Mutating a nanobody against ribosomal RNA small subunit methyltransferase D

Our target was ribosomal RNA small subunit methyltransferase D from Planctomycetes bacterium Pla133: MLAMVRESMFQIAGPWLDGGRVLDLFSGSGSLGLEALSRGAASVRFFEISREARETLEQNIALLGGGERCTVVAGDAVEPGLWGPGPFDLVLLDPPFPMIRATDGRTKVLAALEALAAGPLEEEGLIVLHVPRGALTPANIPADLAHTVREHGDQAVWYLQRR

Our starting binder was a nanobody of 123 residues: QVQLVESGGGLVQAGGSLRLSCAASGSISGAFRMGWYRQAPGKERELVAAIRGSIITNYADSVKGRFTISRDNAKNTVYLQMNSLKPEDTAVYYCNFLVRRVSGGLREFYDYWGKGTPVTVSS

The two are predicted to dock like this:
């Protein structure tokens, strides 16, 4: 994610960050979840299935003093049973672009949106979904989620919330 | 205590436009969500439009494309631009602010409601 897109995203998500409980799905090195923590999130639960990426993530948590506010889960980010009970105020969804471009991967991410809305997403919570521009249409979004989209070159960020 | 004051309602011909405003009086620093609801006679109050944060909007299907919600955080004010008005838009319009307080690790939400501003759209 370009630094300019990340900055725009966190400015928009600002109201959800102060004291918020964050779920960082597809965490990678933790750049999004750790940014949320630095901006006032109370806690971050990170999901990253790659051991190499998790090792980098844990190093970054240690360097930034994340401590007890951070939980790292070595699990499938689109397996709802692993997320924990929530509620979550902010859900960060940054799947690898090849996953979203593939029909199977896209279907799993869309099912995860439905599961978040049905369960652990706080009533006033926000889902932030980063995808290639044009990878999704409004028809893909679960009917019980309202959406706002910001496009940035070849990328798009979808902001999703309960209706 | 916060009070919300709506303005901009009135009588308008079908096809016309109105701009509603709602300002918070009192000490309030940034609402989490600002919104407009309406209640026609004999009907339940319904959501018209809401804005969360700076740009995240939700509209009732019946007004989508005709109405635009916006906010000015510096003035603690929410606006509803209503274009292409129809007789079925006739209602009392209420503004609503949802304010979040964090106290002792607990997150509390408080709804504030305006008194309402009548809008009548004649055919």
């Amino acid at each position: 994610m370009l630094a300019m897109v990340r900055e725009s995203m966190f400015q928009i998500a600002g109201p959800w960050l102060d004291g918020g409980r964050v779920l960082d799905l597809f965490s990678g090195s933790g750049s999004l979840g750790l940014e949320a923590l630095s901006r006032g999130a109370a806690s971050v639960r990170f999901f990253e299935i790659s051991r190499e990426a998790r090792e980098t993530l844990e190093q970054n948590i240690a360097l930034l003093g994340g401590g007890e506010r951070c939980t790292v889960v070595a699990g499938d980010a689109v397996e709802p049973g692993l997320w924990g009970p929530g509620p979550f105020d902010l859900v960060l969804l940054d799947p690898p672009f090849p996953m979203i471009r593939a029909t199977d991967g896209r279907t799993k991410v869309l099912a995860a949106l439905e599961a978040l809305a049905a369960g652990p997403l706080e009533e006033e919570g926000l889902i932030v979904l980063h995808v290639p521009r044009g990878a999704l249409t409004p028809a893909n979004i679960p009917a019980d989620l309202a959406h706002t989209v910001r496009e940035h070159g070849d990328q798009a960020v979808w902001y999703l919330q309960r209706r | 205590q916060v009070q919300l004051v709506e303005s901009g309602g009135g009588l308008v011909q079908a096809g016309g436009s109105l701009r509603l405003s709602c300002a918070a009086s009192g000490s309030i620093s940034g609402a989490f969500r600002m919104g407009w609801y309406r209640q026609a006679p004999g009907k339940e109050r319904e959501l018209v439009a809401a804005i969360r944060g700076s740009i995240i909007t939700n509209y009732a299907d019946s007004v989508k494309g005709r109405f635009t919600i916006s906010r000015d955080n510096a003035k603690n004010t929410v606006y509803l631009q209503m274009n292409s008005l129809k007789p079925e838009d006739t209602a009392v319009y209420y503004c609503n602010f949802l304010v979040r307080r964090v106290s002792g690790g607990l997150r509390e939400f408080y709804d504030y409601w305006g008194k309402g501003t009548p809008v009548t759209v004649s055919s």

The site included the target's helical residues I12, P15 and W16, strand residues such as T148, R150, Y159 and Q161, and loops carrying the acidic D18, D89, E122 and E124. Numbering here is sequential along each chain and follows no antibody scheme. All the structures and binding outcomes were predicted by computer, and none was measured.

At the start, the binder's F32, in CDR1, lay against target P15, W16 and E124. In CDR2, R52 formed a salt bridge with target E124, while I55 and I56 both met target I12. CDR3 faced the acidic loops. Each variant was made from the running best and compared with it.

We begin in CDR3, where the F109→Y form of the binder was predicted to grip the target more tightly. Phenylalanine had rested against target E124, whereas tyrosine only grazed D89, E122 and E124. Elsewhere, the backbone of binder T57 gained a hydrogen bond to target Q161. A ring with a hydroxyl may have suited these polar surroundings, though such light contacts hardly explained the gain. The mutation was carried forward.

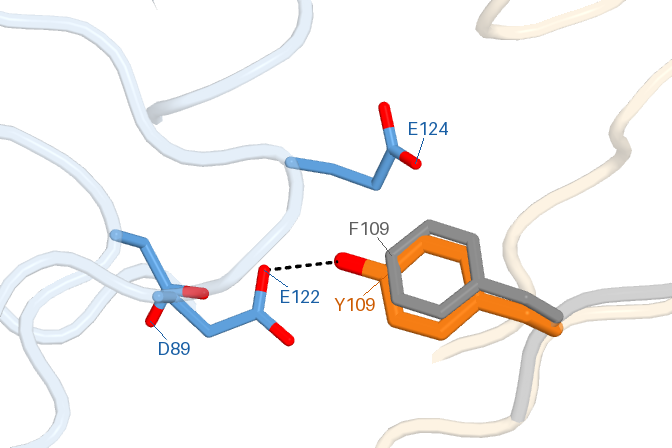
F109→Y beside target D89, E122 and E124, with the old side chain in gray, the new one in orange and target residues in blue. Dashes in these pictures mark polar contacts in a single prediction; a bond that most other predictions lack is treated as absent in the text.

Taken on its own, L98→K in CDR3 appeared to disfavor predicted binding strongly. Leucine had leaned on target E124, and you might have expected lysine to pair with that acid. But the binder could no longer be placed reliably, leaving no contacts to explain the result. The running best kept L98.

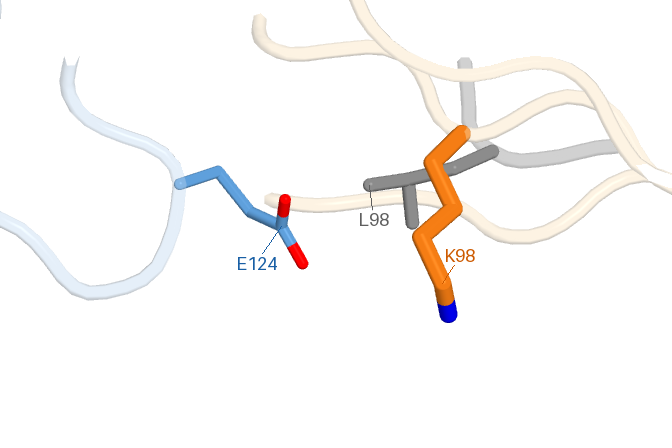
L98→K, shown with target E124.

Following R100→H, also in CDR3, the modelled complex showed improved binding. Arginine had hydrogen-bonded to the target backbone at P15 and D18; histidine lay against D18 and hydrogen-bonded to it. Binder V102 now reached D18 too. Binder R107 traded a backbone hydrogen bond at target G19 for one at P15, met W16, and left the vicinity of the target's positive R21. The smaller residue perhaps let the loop settle with less repulsion. This became the running best.

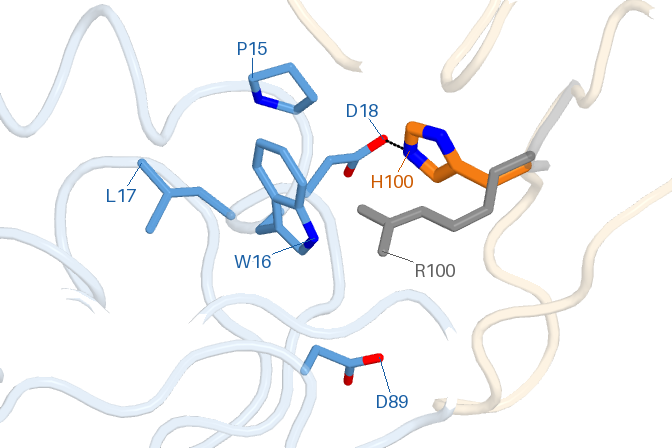
R100→H among target P15, W16, L17, D18 and D89.

The F32→L form was predicted to hold the target less tightly. Leucine touched the same target residues as the CDR1 ring had, P15, W16 and E124. However, binder I56 lost target I12 and W16, and binder R52 lost its hydrogen bond to target Q161. The broad ring may have helped to position CDR2, and F32 stayed.

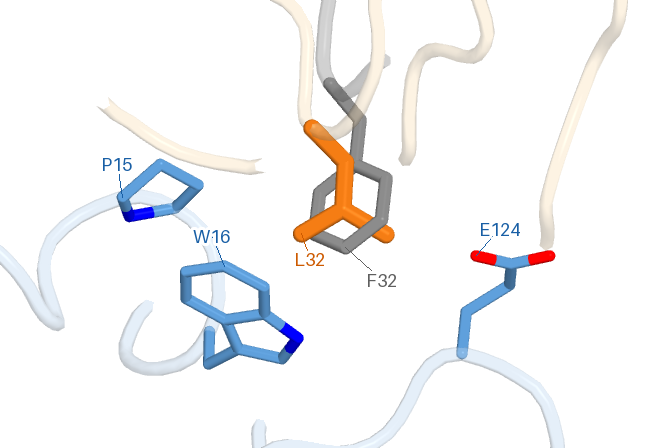
F32→L with target P15, W16 and E124.

By itself, L98→Y appeared to weigh heavily against binding in the prediction. Tyrosine met target E124 just as leucine had, but binder R52 and T57 lost their hydrogen bonds to target Q161, and binder I56 parted from target I12. Extra bulk in CDR3 possibly shifted the whole binder. The mutation was dropped.

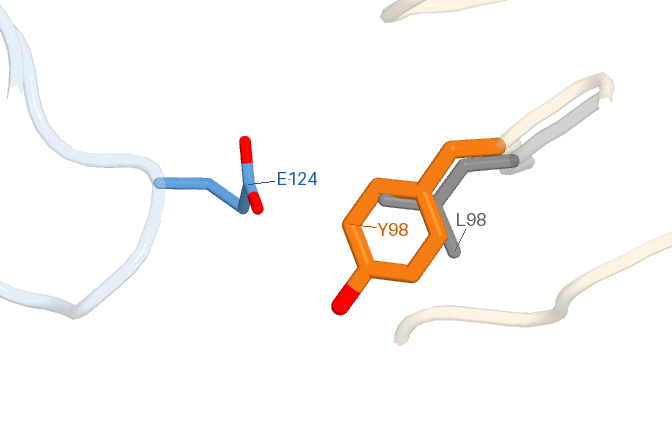
L98→Y next to target E124.

After Y109→K, the complex showed impaired predicted binding. Tyrosine, which by now rested on target E124, gave way to a lysine that formed salt bridges with target E122 and E123. Meanwhile, hydrogen bonds to target Q161 and D18 disappeared. Salt bridges at a surface compete with water, and these apparently did not repay the losses. Y109 remained.

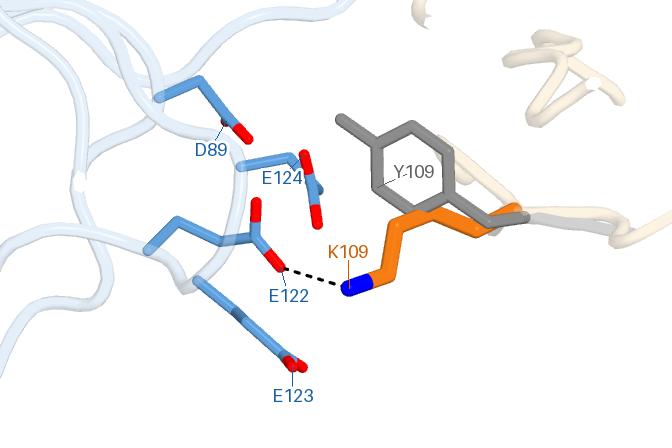
Y109→K near target D89, E122, E123 and E124.

Over in CDR2, the T57→Y form was computed to grip far less tightly. Threonine had bonded to target Q161 through its backbone, which tyrosine could in principle also do, yet no dependable bound arrangement emerged. The large ring may not have fitted so close to the target's strands. T57 was retained.

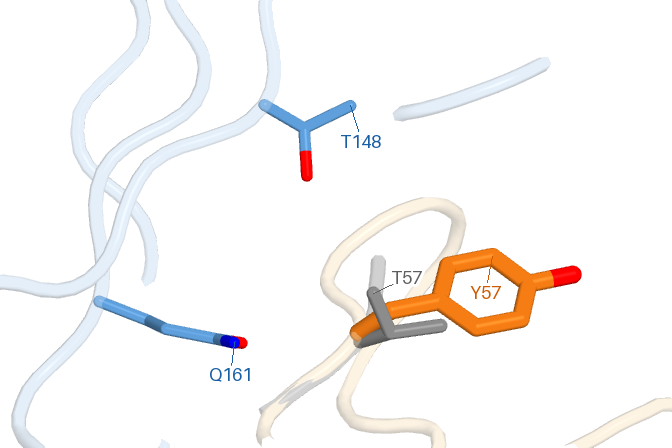
T57→Y laid onto the earlier design's pose, with target T148 and Q161.

Taken together, F32→D/R107→G appeared to disfavor modelled binding severely. F32 had covered target P15, W16 and E124. R107 had hydrogen-bonded to the target backbone at P15 and D18, leaned on W16 and paired with D89. The variant's position on the target was uncertain. An acid near target E124 or the loss of arginine's reach could each have hurt, but their effects could not be separated. Neither was kept.

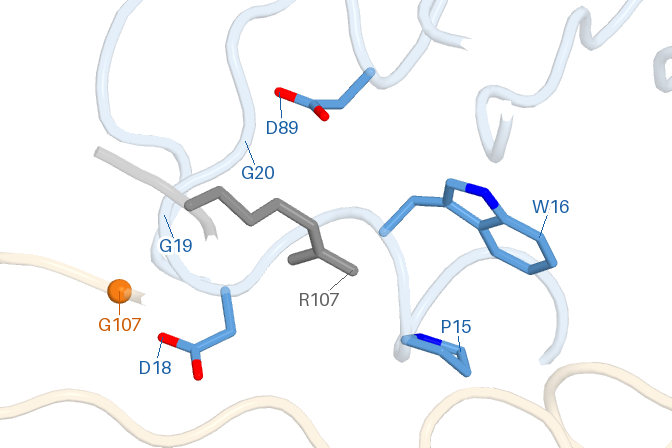
R107→G laid onto the earlier design's pose, with target P15, W16, D18, G19, G20 and D89.

Following R52→K/L98→K, the complex showed improved predicted binding. In CDR2, K52 preserved arginine's contacts with the target: packing against W16, a salt bridge to E124 and a hydrogen bond to Q161. In CDR3, K98 still lay against E124 and added a salt bridge to it. Recall that L98→K had fared very badly when the binder carried R52 and R100, so its effect seemed to depend on its surroundings. Both lysines entered the running best.

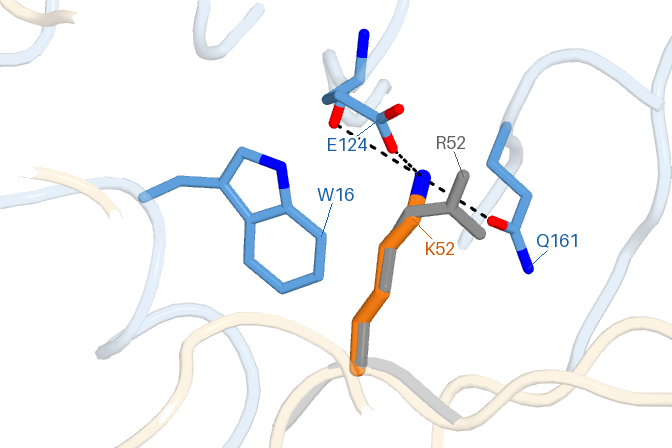
R52→K with target W16, E124 and Q161.

The I55→N form was predicted to hold on much less tightly. This CDR2 isoleucine had nestled against target I12 and R150, and with asparagine no convincing complex was found. A polar amide was probably a poor substitute for a hydrocarbon beside target I12. I55 stayed.

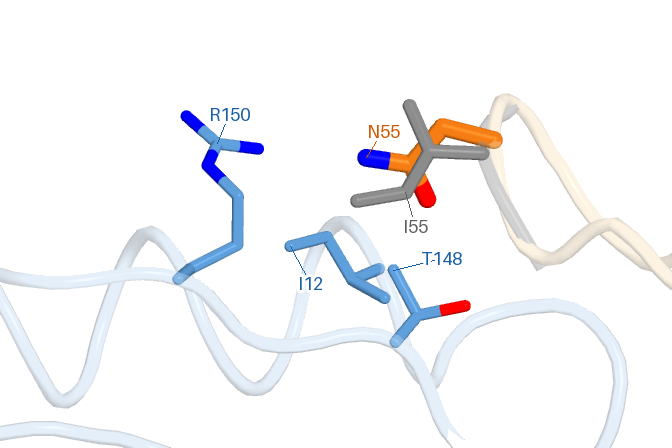
I55→N laid onto the earlier design's pose, with target I12, T148 and R150.

As a pair, K52→R/I55→G appeared to disfavor computed binding sharply, and the binder's placement was unresolved. Glycine removed the side chain that had met target I12 and R150. Arginine had earlier made the same contacts as K52, but restoring it also recreated the binder's R52 and K98 combination. Either change might have been responsible, and both were discarded.

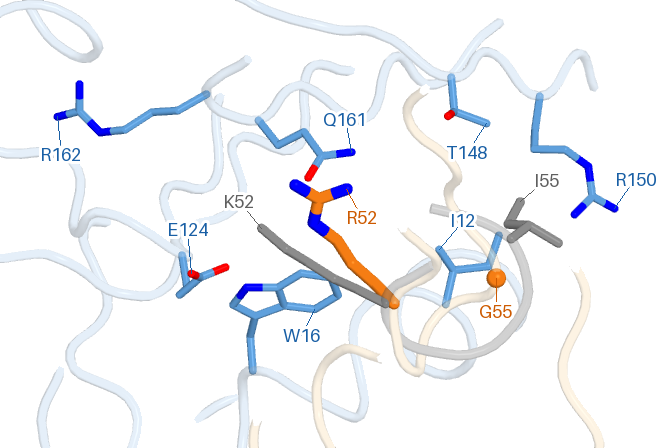
K52→R/I55→G laid onto the earlier design's pose, with target residues including I12, W16, E124, R150 and Q161.

Following K98→L, the complex showed essentially unchanged predicted binding. Leucine kept the packing against target E124 and gave up the salt bridge. That bridge therefore seemed to add little, which suggested that R52→K had supplied most of the earlier gain, although its unchanged contacts did not show why. The running best kept K98.

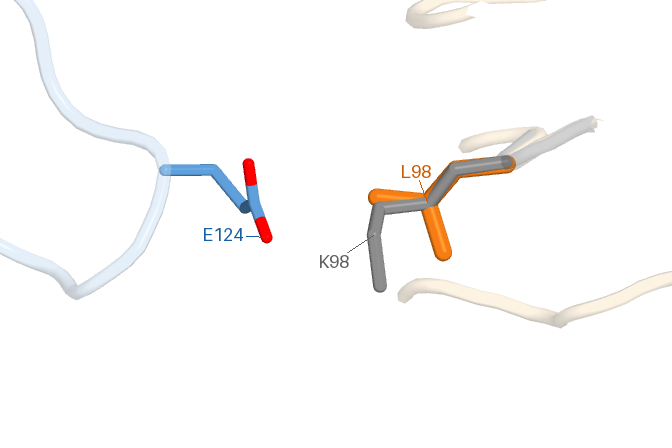
K98→L beside target E124.

Back in CDR1, the F32→I form was modelled as gripping far less tightly. Isoleucine still reached target P15, W16 and E124, but binder K52 lost its packing on target W16 and its hydrogen bond to Q161, and binder I56 lost target I12. New backbone hydrogen bonds involving target T148 and R162 evidently did not compensate. As with leucine, a branched side chain seemed unable to stand in for the flat ring, so F32 remained.

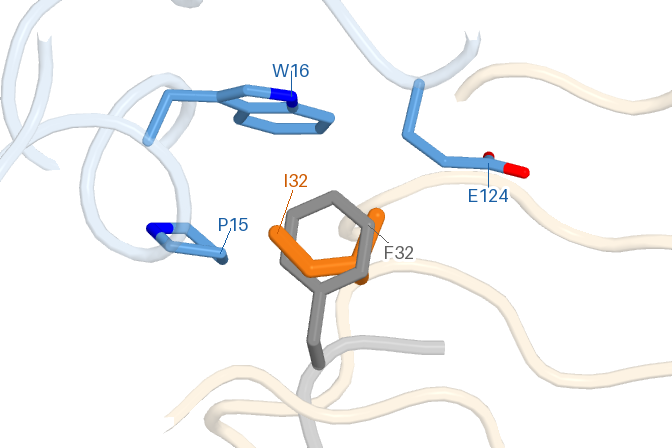
F32→I with target P15, W16 and E124.

On its own, Y109→L appeared to disfavor predicted binding greatly. Leucine rested on target E124 as tyrosine had, but binder H100 lost its hydrogen bond to target D18, and binder V102 came away from target G19. Tyrosine may have been supporting the shape of CDR3, and it was kept.

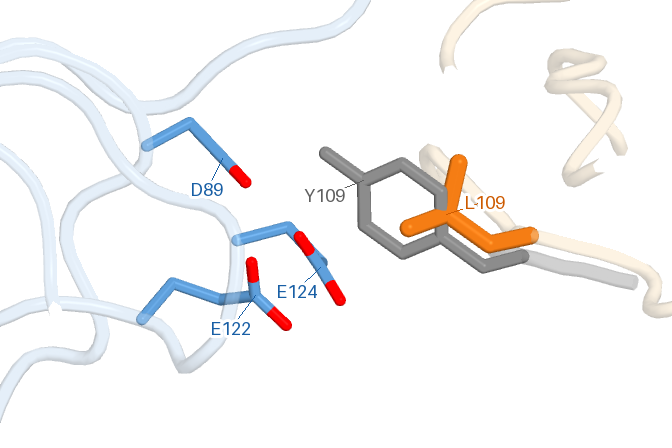
Y109→L near target D89, E122 and E124.

With K52→N/G53→I in CDR2, the modelled complex showed badly impaired binding. Asparagine retained the contacts with target W16 and Q161 but had no charge to pair with E124. Isoleucine pressed against target P15, which glycine had only brushed. Binder S54 took over from I56 at target I12 and W16, and binder T57 lost its bond to target Q161. The lost charge, the rearranged loop or both could have mattered. Neither mutation went forward.

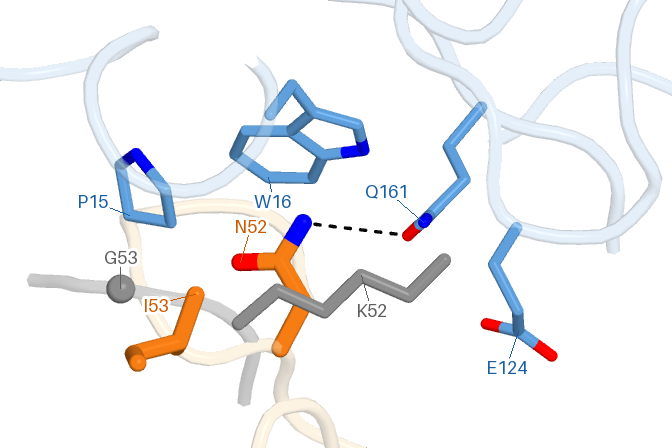
K52→N/G53→I with target P15, W16, E124 and Q161.

The I55→Y/R107→M form was predicted to grip much more weakly, and it yielded no trustworthy bound structure. Tyrosine may have crowded the place where I55 met target I12 and R150. Methionine's side chain, for its part, could not donate the hydrogen bonds R107 had made to the target backbone at P15 and D18. Their shares of the loss were unknown, and the running best stood.

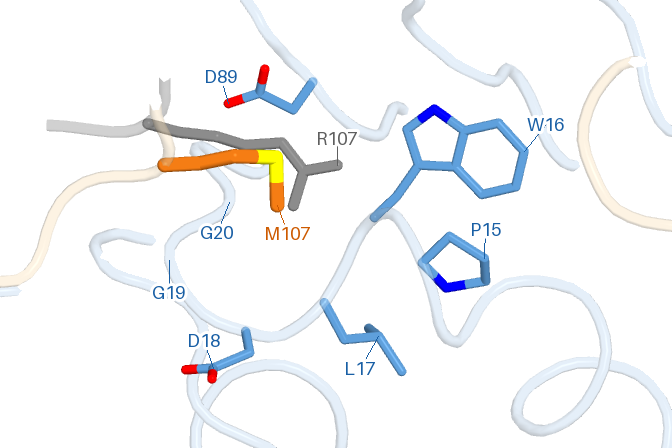
R107→M with target residues including P15, W16, D18, G19 and D89.

Taken alone, Y109→E appeared strongly unfavorable to computed binding. Where a ring had lain against target E124, a negative charge now sat near target D89 and E122. Binder K98 lost its salt bridge to target E124, binder F32 left target W16, and binder K52 lost its hydrogen bond to target Q161. Repulsion probably unsettled the wider interface, and the mutation was dropped.

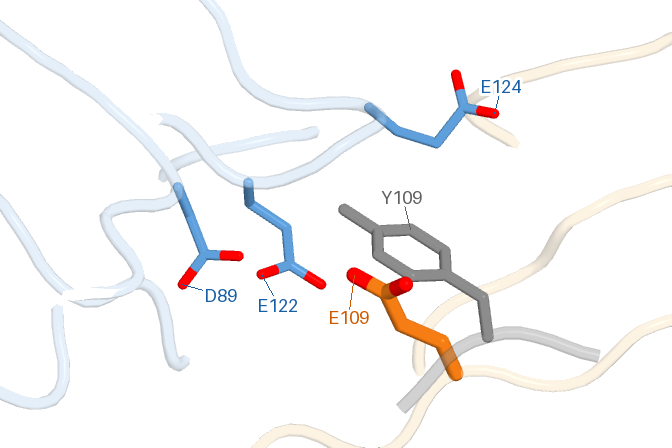
Y109→E beside target D89, E122 and E124.

The best design overall thus carried R52→K/L98→K/R100→H/F109→Y. It was predicted to bind far better than the starting nanobody, and its interface was modelled with confidence.

Its sequence was: QVQLVESGGGLVQAGGSLRLSCAASGSISGAFRMGWYRQAPGKERELVAAIKGSIITNYADSVKGRFTISRDNAKNTVYLQMNSLKPEDTAVYYCNFKVHRVSGGLREYYDYWGKGTPVTVSS

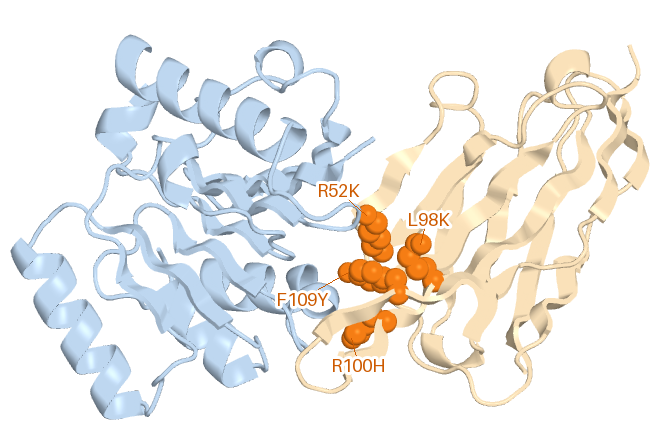
The whole final complex, with the target in pale blue, the binder in pale orange and the side chains that differ from the start as orange spheres.

So what did this target want from a binder? Around its I12, P15 and W16, the predictions favored nonpolar side chains of a particular shape: phenylalanine at binder position 32 and isoleucine at 55, alongside I56, which was never varied. They favored lysine at binder position 52, spanning target W16, E124 and Q161, and a compact threonine at 57, whose backbone also bonded to Q161. In CDR3 they favored histidine at 100 against target D18 and tyrosine at 109 against target E124. Binder R107 held the target backbone, though it was never changed alone, and position 98 accepted lysine or leucine once K52 and H100 were present.

The predictions went against aliphatic replacements for the binder's rings at 32 and 109, asparagine at 55, bulky tyrosine at 57 or 98, and either charge at 109, especially a negative one. Acidic as the site was, they did not reliably reward extra salt bridges, and tended to favor designs that preserved both the packing on the target's helix and the hydrogen bonds to its Q161 and D18.